Q: A phenylalanine on a loop of bacterial gluconokinase, the enzyme that phosphorylates gluconate, marks the site for this 63-residue minibinder.

The target is: MQNEPSSGSSCAIVVMGVSGAGKSTVAALLADRVGGLYIDADDLHSDDAKRRMARGLPLADEDRAPWLARVADRMSWAVREGHRPVVACSALRRSHRDALRRACASVLFVHLVGSRELLEARLNERAGHFMPKTLLASQLETLEPLEPDESGFRISIHAPVAEIVEAAARRCAVP

The starting binder is: MRKLTAEELYELGKAEMSNSSEKSFEMLREVIEEYFEAGISISTPEDVHDVFILFFKFLGGNN

Predicted structure:
Amino acid sequence: MQNEPSSGSSCAIVVMGVSGAGKSTVAALLADRVGGLYIDADDLHSDDAKRRMARGLPLADEDRAPWLARVADRMSWAVREGHRPVVACSALRRSHRDALRRACASVLFVHLVGSRELLEARLNERAGHFMPKTLLASQLETLEPLEPDESGFRISIHAPVAEIVEAAARRCAVP
Amino acid sequence: MRKLTAEELYELGKAEMSNSSEKSFEMLREVIEEYFEAGISISTPEDVHDVFILFFKFLGGNN
Repeated sequence: MQNEPSSGSSCAIVVMGVSGAGKSTVAALLADRVGGLYIDADDLHSDDAKRRMARGLPLADEDRAPWLARVADRMSWAVREGHRPVVACSALRRSHRDALRRACASVLFVHLVGSRELLEARLNERAGHFMPKTLLASQLETLEPLEPDESGFRISIHAPVAEIVEAAARRCAVP
Repeated sequence: MRKLTAEELYELGKAEMSNSSEKSFEMLREVIEEYFEAGISISTPEDVHDVFILFFKFLGGNN
């Protein structure tokens, strides 16, 4: 088993999945584990988009594409600075993943997967009172699973987070 | 303000959705129906705000 890429540069890592999967927690811990730089895509919405969301207003269509471009730019910046980016980003559609792939020569997607029941339970716990089931259902409908031609793998979230991170780290070391 | 009906809440949310898809409107209606089916009262401006912040976070964001 090869423990390091033969190219001399490490893959950028994107931890993806629907809400409730634990993307931010896993990405932060994985970044620490592999010596990478943690990036949370949710922090990269524009100030205008953040203000709209805080006011309970929808994002304008013109704000969504620039957001992915900002995530891609941050990843590219991290690579240029000699870092291995580890990004928390839902990346639910193939087109989203394609956009991120254009920013870096090599991107590895780690898809956190769980049963609908587990995801619903986590979302309800996080919300503190009521979480409409339609919201998760919409994300699951939007999700386009990793295709065979994409670099990446799935990891079940039905385990303690430390075990998930270690399993992901082992898989990220394999070419 | 008084308790809103599901249709009144829907119309408030729809008014904030420019050029949204028919799927997005259907999603809004289903979310609102879930609140009402759960017996959750939407009777203050804060209640309305909370529903829409949650809805639009999921509609427009990749969490």

How should I read the comparisons?

A: Every structure is modeled, and every effect on binding is computed rather than measured. Each round alters the parent, the best design so far.

Q: The first round is L54P+F58Y, in the binder's third helix. Leu54 and Phe58 both touch target Met131 and Leu135, and Phe58 also meets target Ser19 and Gln139. What happens?

A: The pair is predicted to bind more weakly and is dropped. No reliable placement emerges. Proline may disrupt the helix, but the two effects cannot be separated.

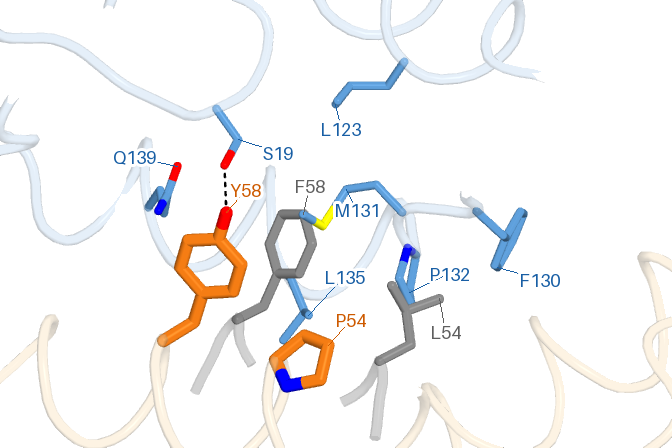
L54P+F58Y near target Ser19, Met131, Leu135 and Gln139, with old side chains gray, new ones orange and target residues blue. Dashes in these pictures mark polar contacts in a single prediction; some don't hold up in repeat predictions, and the text doesn't count them.

Q: What about G60F? Binder Gly60, on the same helix, only grazes target Leu59 and Arg64.

A: Predicted binding is about the same, so the parent stays. The ring rests against target Pro58, Leu59 and Arg64, yet this added contact brings no evident benefit.

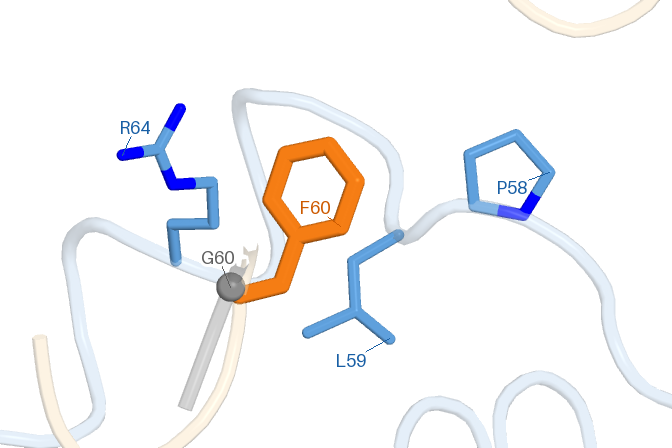
G60F beside target Pro58, Leu59 and Arg64.

Q: Next door, binder Gly61 just brushes target Gln139. What does G61M do?

A: This variant is predicted to bind far more tightly and becomes the parent. Met61 lightly contacts target Ser19, Ser90, Leu92, His96 and Gln139. Binder Asn62 gains hydrogen bonds to target Arg93 and Ser138 and contact with Thr142, while binder Met27 leaves target Leu135. Replacing flexible glycine may steady the helix end and seat its neighbors better.

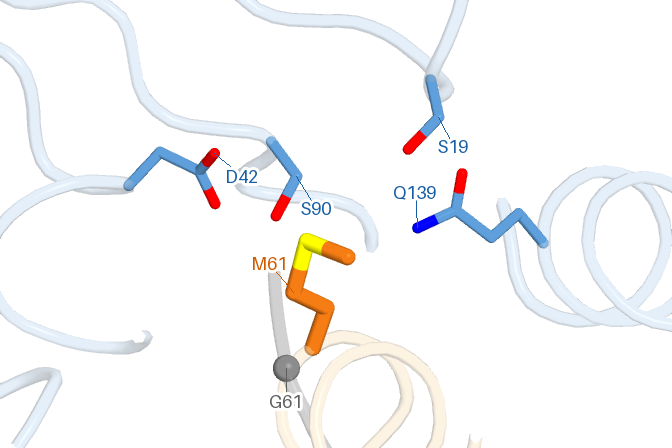
G61M among target Ser19, Asp42, Ser90 and Gln139.

Q: And G60F on this parent, where Gly60 skims only target Arg64?

A: Now it is predicted to bind more tightly, and it is kept. Phe60 lies against target His45, Leu59, Asp63, Arg64 and Trp67, and the backbones of binder Phe60 and Asn63 hydrogen-bond to that arginine. Met61 probably positions the helix end so that the ring reaches aromatic partners it previously missed.

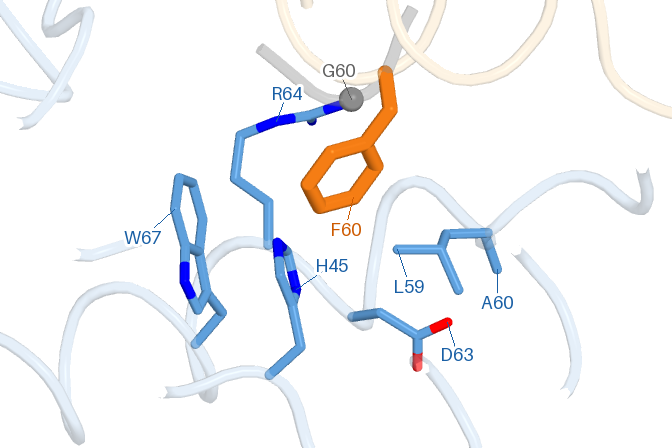
G60F with target His45, Leu59, Asp63, Arg64 and Trp67.

Q: In the binder's second helix, Met27 leans on target Ser138. How does M27F fare?

A: It is predicted to bind far more weakly and is discarded. The model finds no dependable pose; perhaps a rigid ring cannot fit where flexible methionine does.

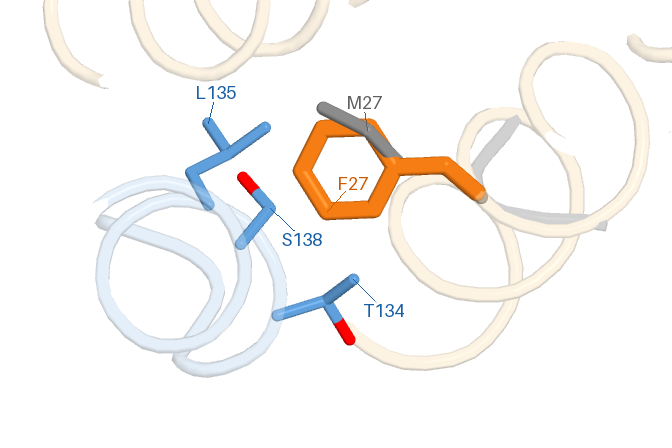
M27F, overlaid on the parent's pose, near target Thr134, Leu135 and Ser138.

Q: F56S replaces a third-helix ring that covers target Leu57 and Pro58. What follows?

A: Much weaker binding is predicted, so Phe56 stays. Serine touches target Leu59 and hydrogen-bonds to its backbone. Elsewhere, binder Glu16 gains a salt bridge to target Arg52, while binder Lys23 loses one to target Glu141 and the second helix sheds some packing. The new polar contacts apparently cannot replace the ring's hydrophobic cover.

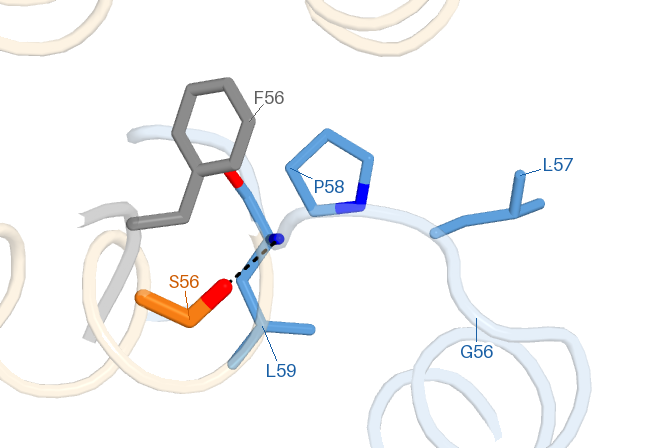
F56S beside target Leu57, Pro58 and Leu59.

Q: Take S20F+I53R. Binder Ser20, in a loop, has no consistent partner, and third-helix Ile53 touches target Ala54 and Gly56.

A: Together they are predicted to bind more tightly, and both carry forward. Phe20 settles on target Pro58, while Arg53 only grazes target Met53, Ala54 and Gly56. Aromatic packing against proline is a plausible reason, though neither substitution is tested alone.

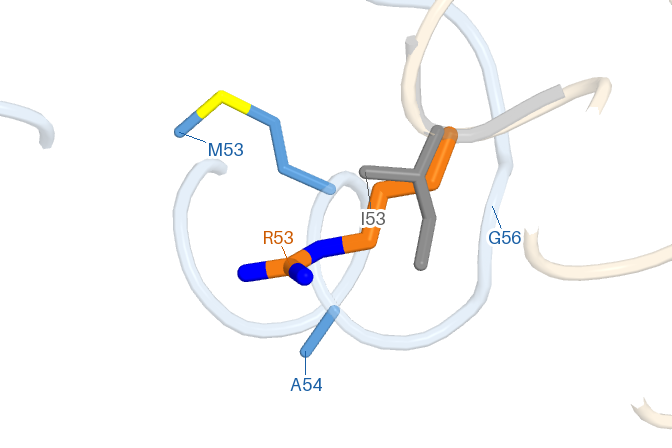
I53R near target Met53, Ala54 and Gly56.

Q: What of Y35F, where the binder's second-helix Tyr35 sits against target Phe130 and Pro132?

A: The variant is predicted to bind more weakly, and tyrosine remains. Phenylalanine keeps both partners, so the contacts do not explain why the hydroxyl matters.

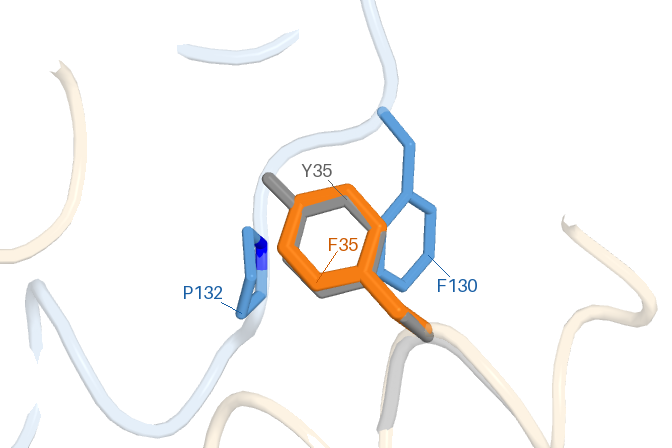
Y35F against target Phe130 and Pro132.

Q: In this parent, Met27 contacts both Leu135 and Ser138 of the target. And with M27D?

A: Predicted binding weakens, so the parent stands. Aspartate hydrogen-bonds to target Ser138 and touches Thr134 but gives up Leu135, and binder Asn62 stops packing against that serine. A short, charged side chain probably suits this partly hydrophobic spot poorly.

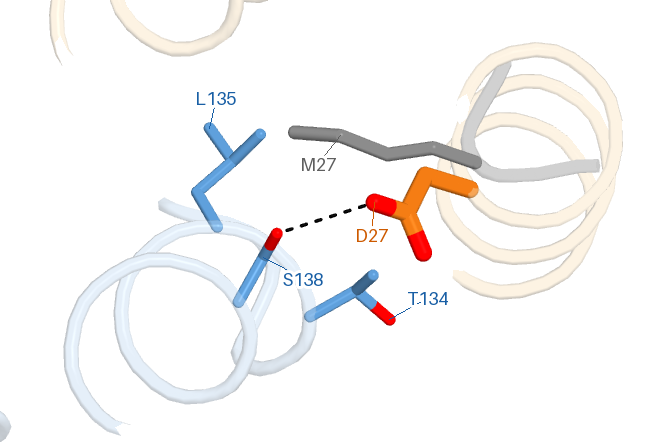
M27D with target Thr134, Leu135 and Ser138.

Q: How about E16Y+Y35F? Glu16, in the binder's first helix, touches target Leu57 and Pro58, and Tyr35 meets target Phe130 and Pro132.

A: This pair is predicted to bind more weakly and is set aside. Both rings retain the old partners. Since Y35F is unfavorable alone, the effect of Tyr16 is unclear.

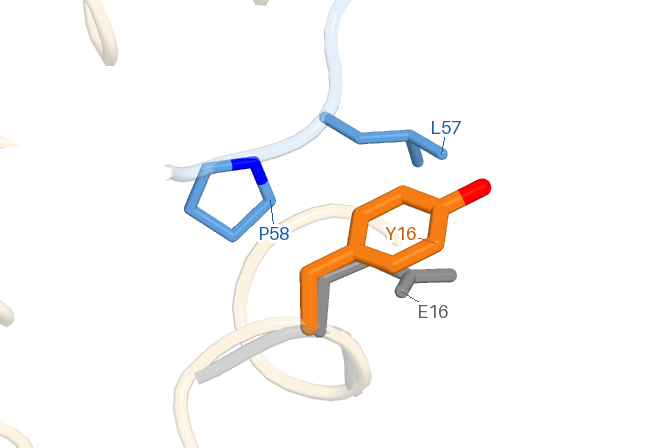
E16Y beside target Leu57 and Pro58.

Q: R53G removes a binder side chain that brushes target Met53, Ala54 and Gly56. Does it matter?

A: The prediction is essentially unchanged, and Arg53 stays. Glycine still skims target Met53 and Gly56; binder Lys57 gains a salt bridge to target Asp42, while binder Asn62 loses packing with target Ser138. Arginine seems dispensable, which hints that Phe20 matters more in their shared round.

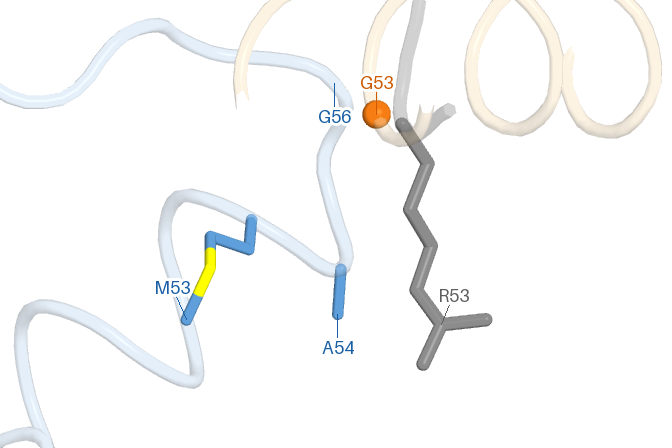
R53G near target Met53, Ala54 and Gly56.

Q: Consider E34H+F60W. The binder's second-helix Glu34 touches target Phe130, Pro132 and Lys133, and hydrogen-bonds to the backbone of Lys133 and Thr134 and to the Thr134 side chain. Binder Phe60 occupies the patch around target His45 and Trp67.

A: The combination is predicted to bind far more weakly and is rejected. It has no trustworthy pose. Histidine may break the hydrogen bonds, tryptophan may be too bulky, or both.

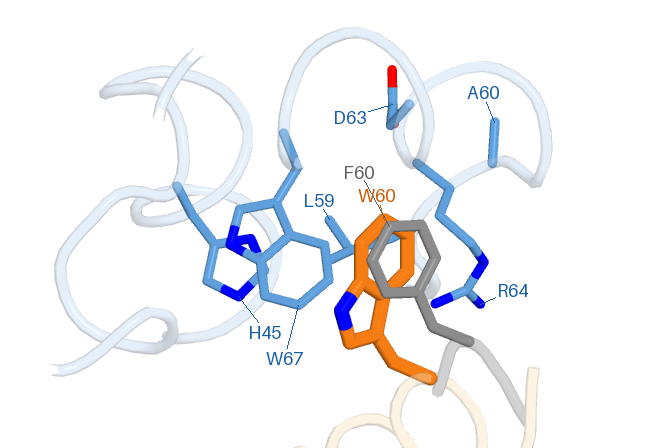
F60W among target His45, Leu59, Arg64 and Trp67.

Q: And F20L+E34N, changing the binder's ring on target Pro58 along with that same hydrogen-bonding glutamate?

A: Binding is predicted to be far weaker, so neither is kept, and the placement is uncertain. Shorter, neutral asparagine may fail to hold the target backbone. Both rounds replacing Glu34 point to its importance, but neither isolates it.

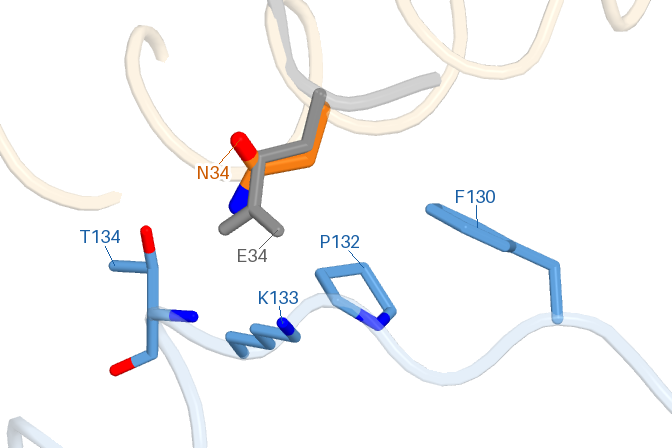
E34N, overlaid on the parent's pose, near target Phe130, Pro132, Lys133 and Thr134.

Q: L54K+F58Y returns to the two binder residues that share target Met131 and Leu135. What is the result?

A: It is predicted to bind more weakly, leaving the parent in place. Lys54 hydrogen-bonds to the backbone of target Phe130 and keeps Met131 but loses Leu135. Binder Tyr58 retains the ring's contacts and adds a hydrogen bond to target Ser19. Burying polar groups here may cost more than those bonds repay.

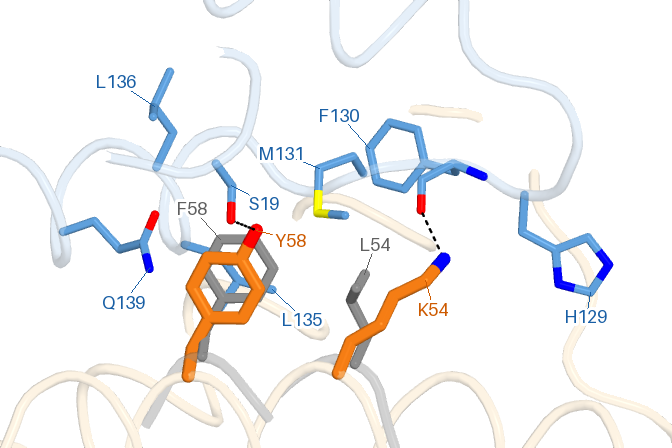
L54K+F58Y with target Ser19, Phe130, Met131, Leu135 and Gln139.

Q: What about Y35F+M61F? Binder Tyr35 rests on target Phe130 and Pro132, while Met61 sits loosely by target Ser19, Ser90, Leu92, His96 and Gln139.

A: Predicted binding falls sharply, and both are dropped. Phe35 keeps its partners, but Phe61 turns to target His45 and Trp67, which binder Phe60 uses in the parent. The loss exceeds that of Y35F alone, suggesting that a ring is a poor replacement for Met61.

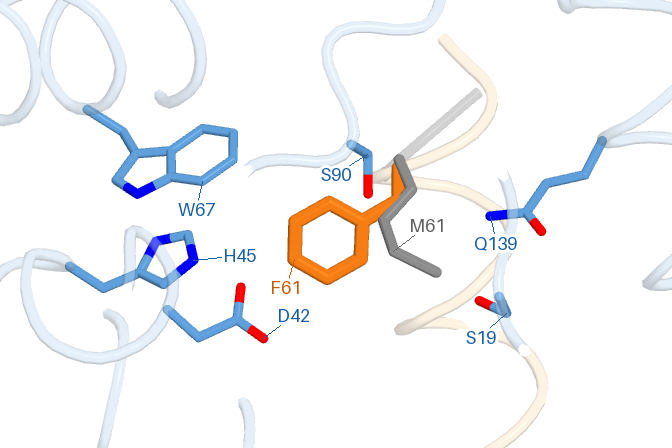
M61F among target Ser19, His45, Trp67, Ser90 and Gln139.

Q: In the binder's second helix, Glu30 grazes target Thr134, and Val31 nestles against target Pro132, Thr134 and Leu135. How does E30P+V31L do?

A: That design is predicted to bind far more weakly and goes no further. With no reliable pose, the cause is open: proline may kink the helix, or leucine may crowd the interface.

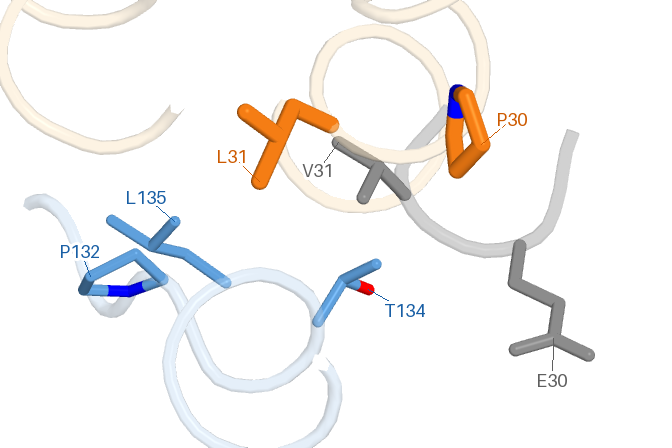
E30P+V31L beside target Pro132, Thr134 and Leu135.

Q: And E30D alone, at that light contact with target Thr134?

A: Predicted binding holds about level, and Glu30 stays. Aspartate rests against the same threonine and preserves the charge, so length seems to matter little here.

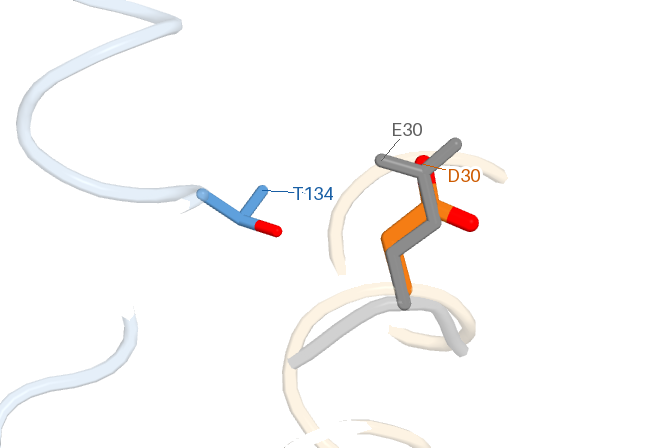
E30D next to target Thr134.

Q: V31K+N63Y alters the binder's valine on target Pro132, Thr134 and Leu135, plus its terminal Asn63, whose backbone hydrogen-bonds to target Arg64 and His96. What happens?

A: The pair is predicted to bind much more weakly and is not adopted. No convincing complex forms in the model. Lysine may force a charge into a hydrophobic contact, though tyrosine could also contribute.

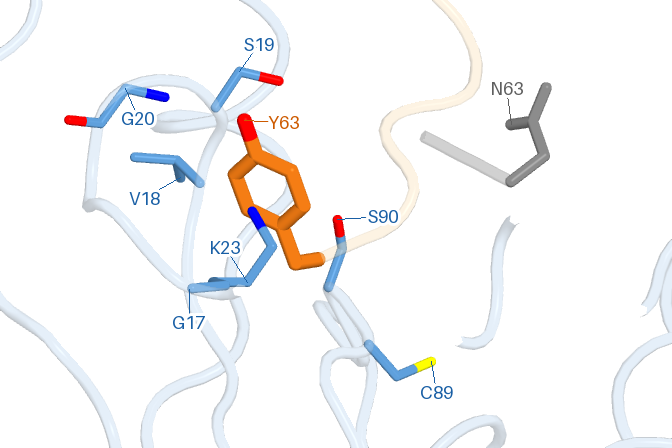
N63Y, overlaid on the parent's pose, near target Val18, Ser19, Lys23 and Ser90.

Q: What does N63Q do by itself, given those bonds to target Arg64 and His96?

A: It is predicted to bind about as tightly, so Asn63 remains. Glutamine keeps both bonds, probably because they use the binder's backbone.

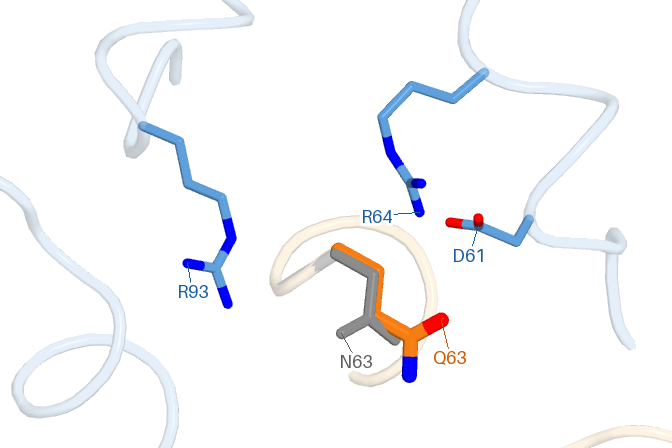
N63Q near target Asp61, Arg64 and Arg93.

Q: Which design comes out best overall?

A: The one carrying S20F+I53R+G60F+G61M, which has a confidently modeled interface and is predicted to bind far more tightly than the start.

Its sequence is: MRKLTAEELYELGKAEMSNFSEKSFEMLREVIEEYFEAGISISTPEDVHDVFRLFFKFLFMNN

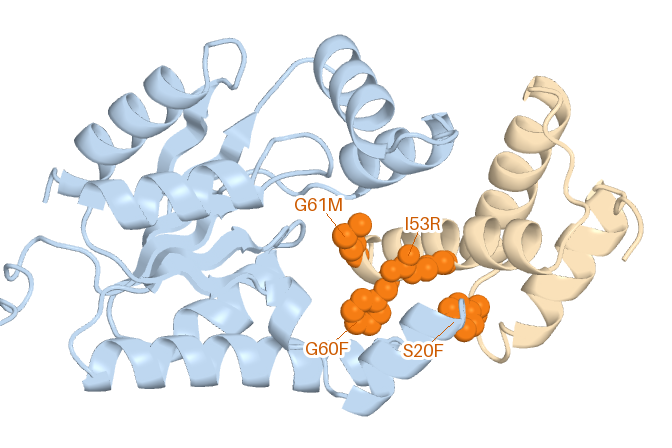
The final complex, with the target pale blue, the binder pale orange and side chains that differ from the start as orange spheres.

Q: So what does this target want from a binder?

A: The predictions favor flexible methionine at binder position 61 and, with it present, phenylalanine at 60 against target His45 and Trp67. They favor aromatic cover for target Pro58 from binder Phe56 and probably Phe20. Along the target stretch from Phe130 to Ser138, they prefer binder Met27 and Tyr35. Paired substitutions suggest also keeping the binder's hydrophobic Val31, Leu54 and Phe58, and its hydrogen-bonding Glu34.

Binder positions 30, 53 and 63 tolerate the single substitutions tried. The predictions argue against rings at 27 or 61, against trading hydrophobic packing for polar contacts and, less certainly, against proline within the helices.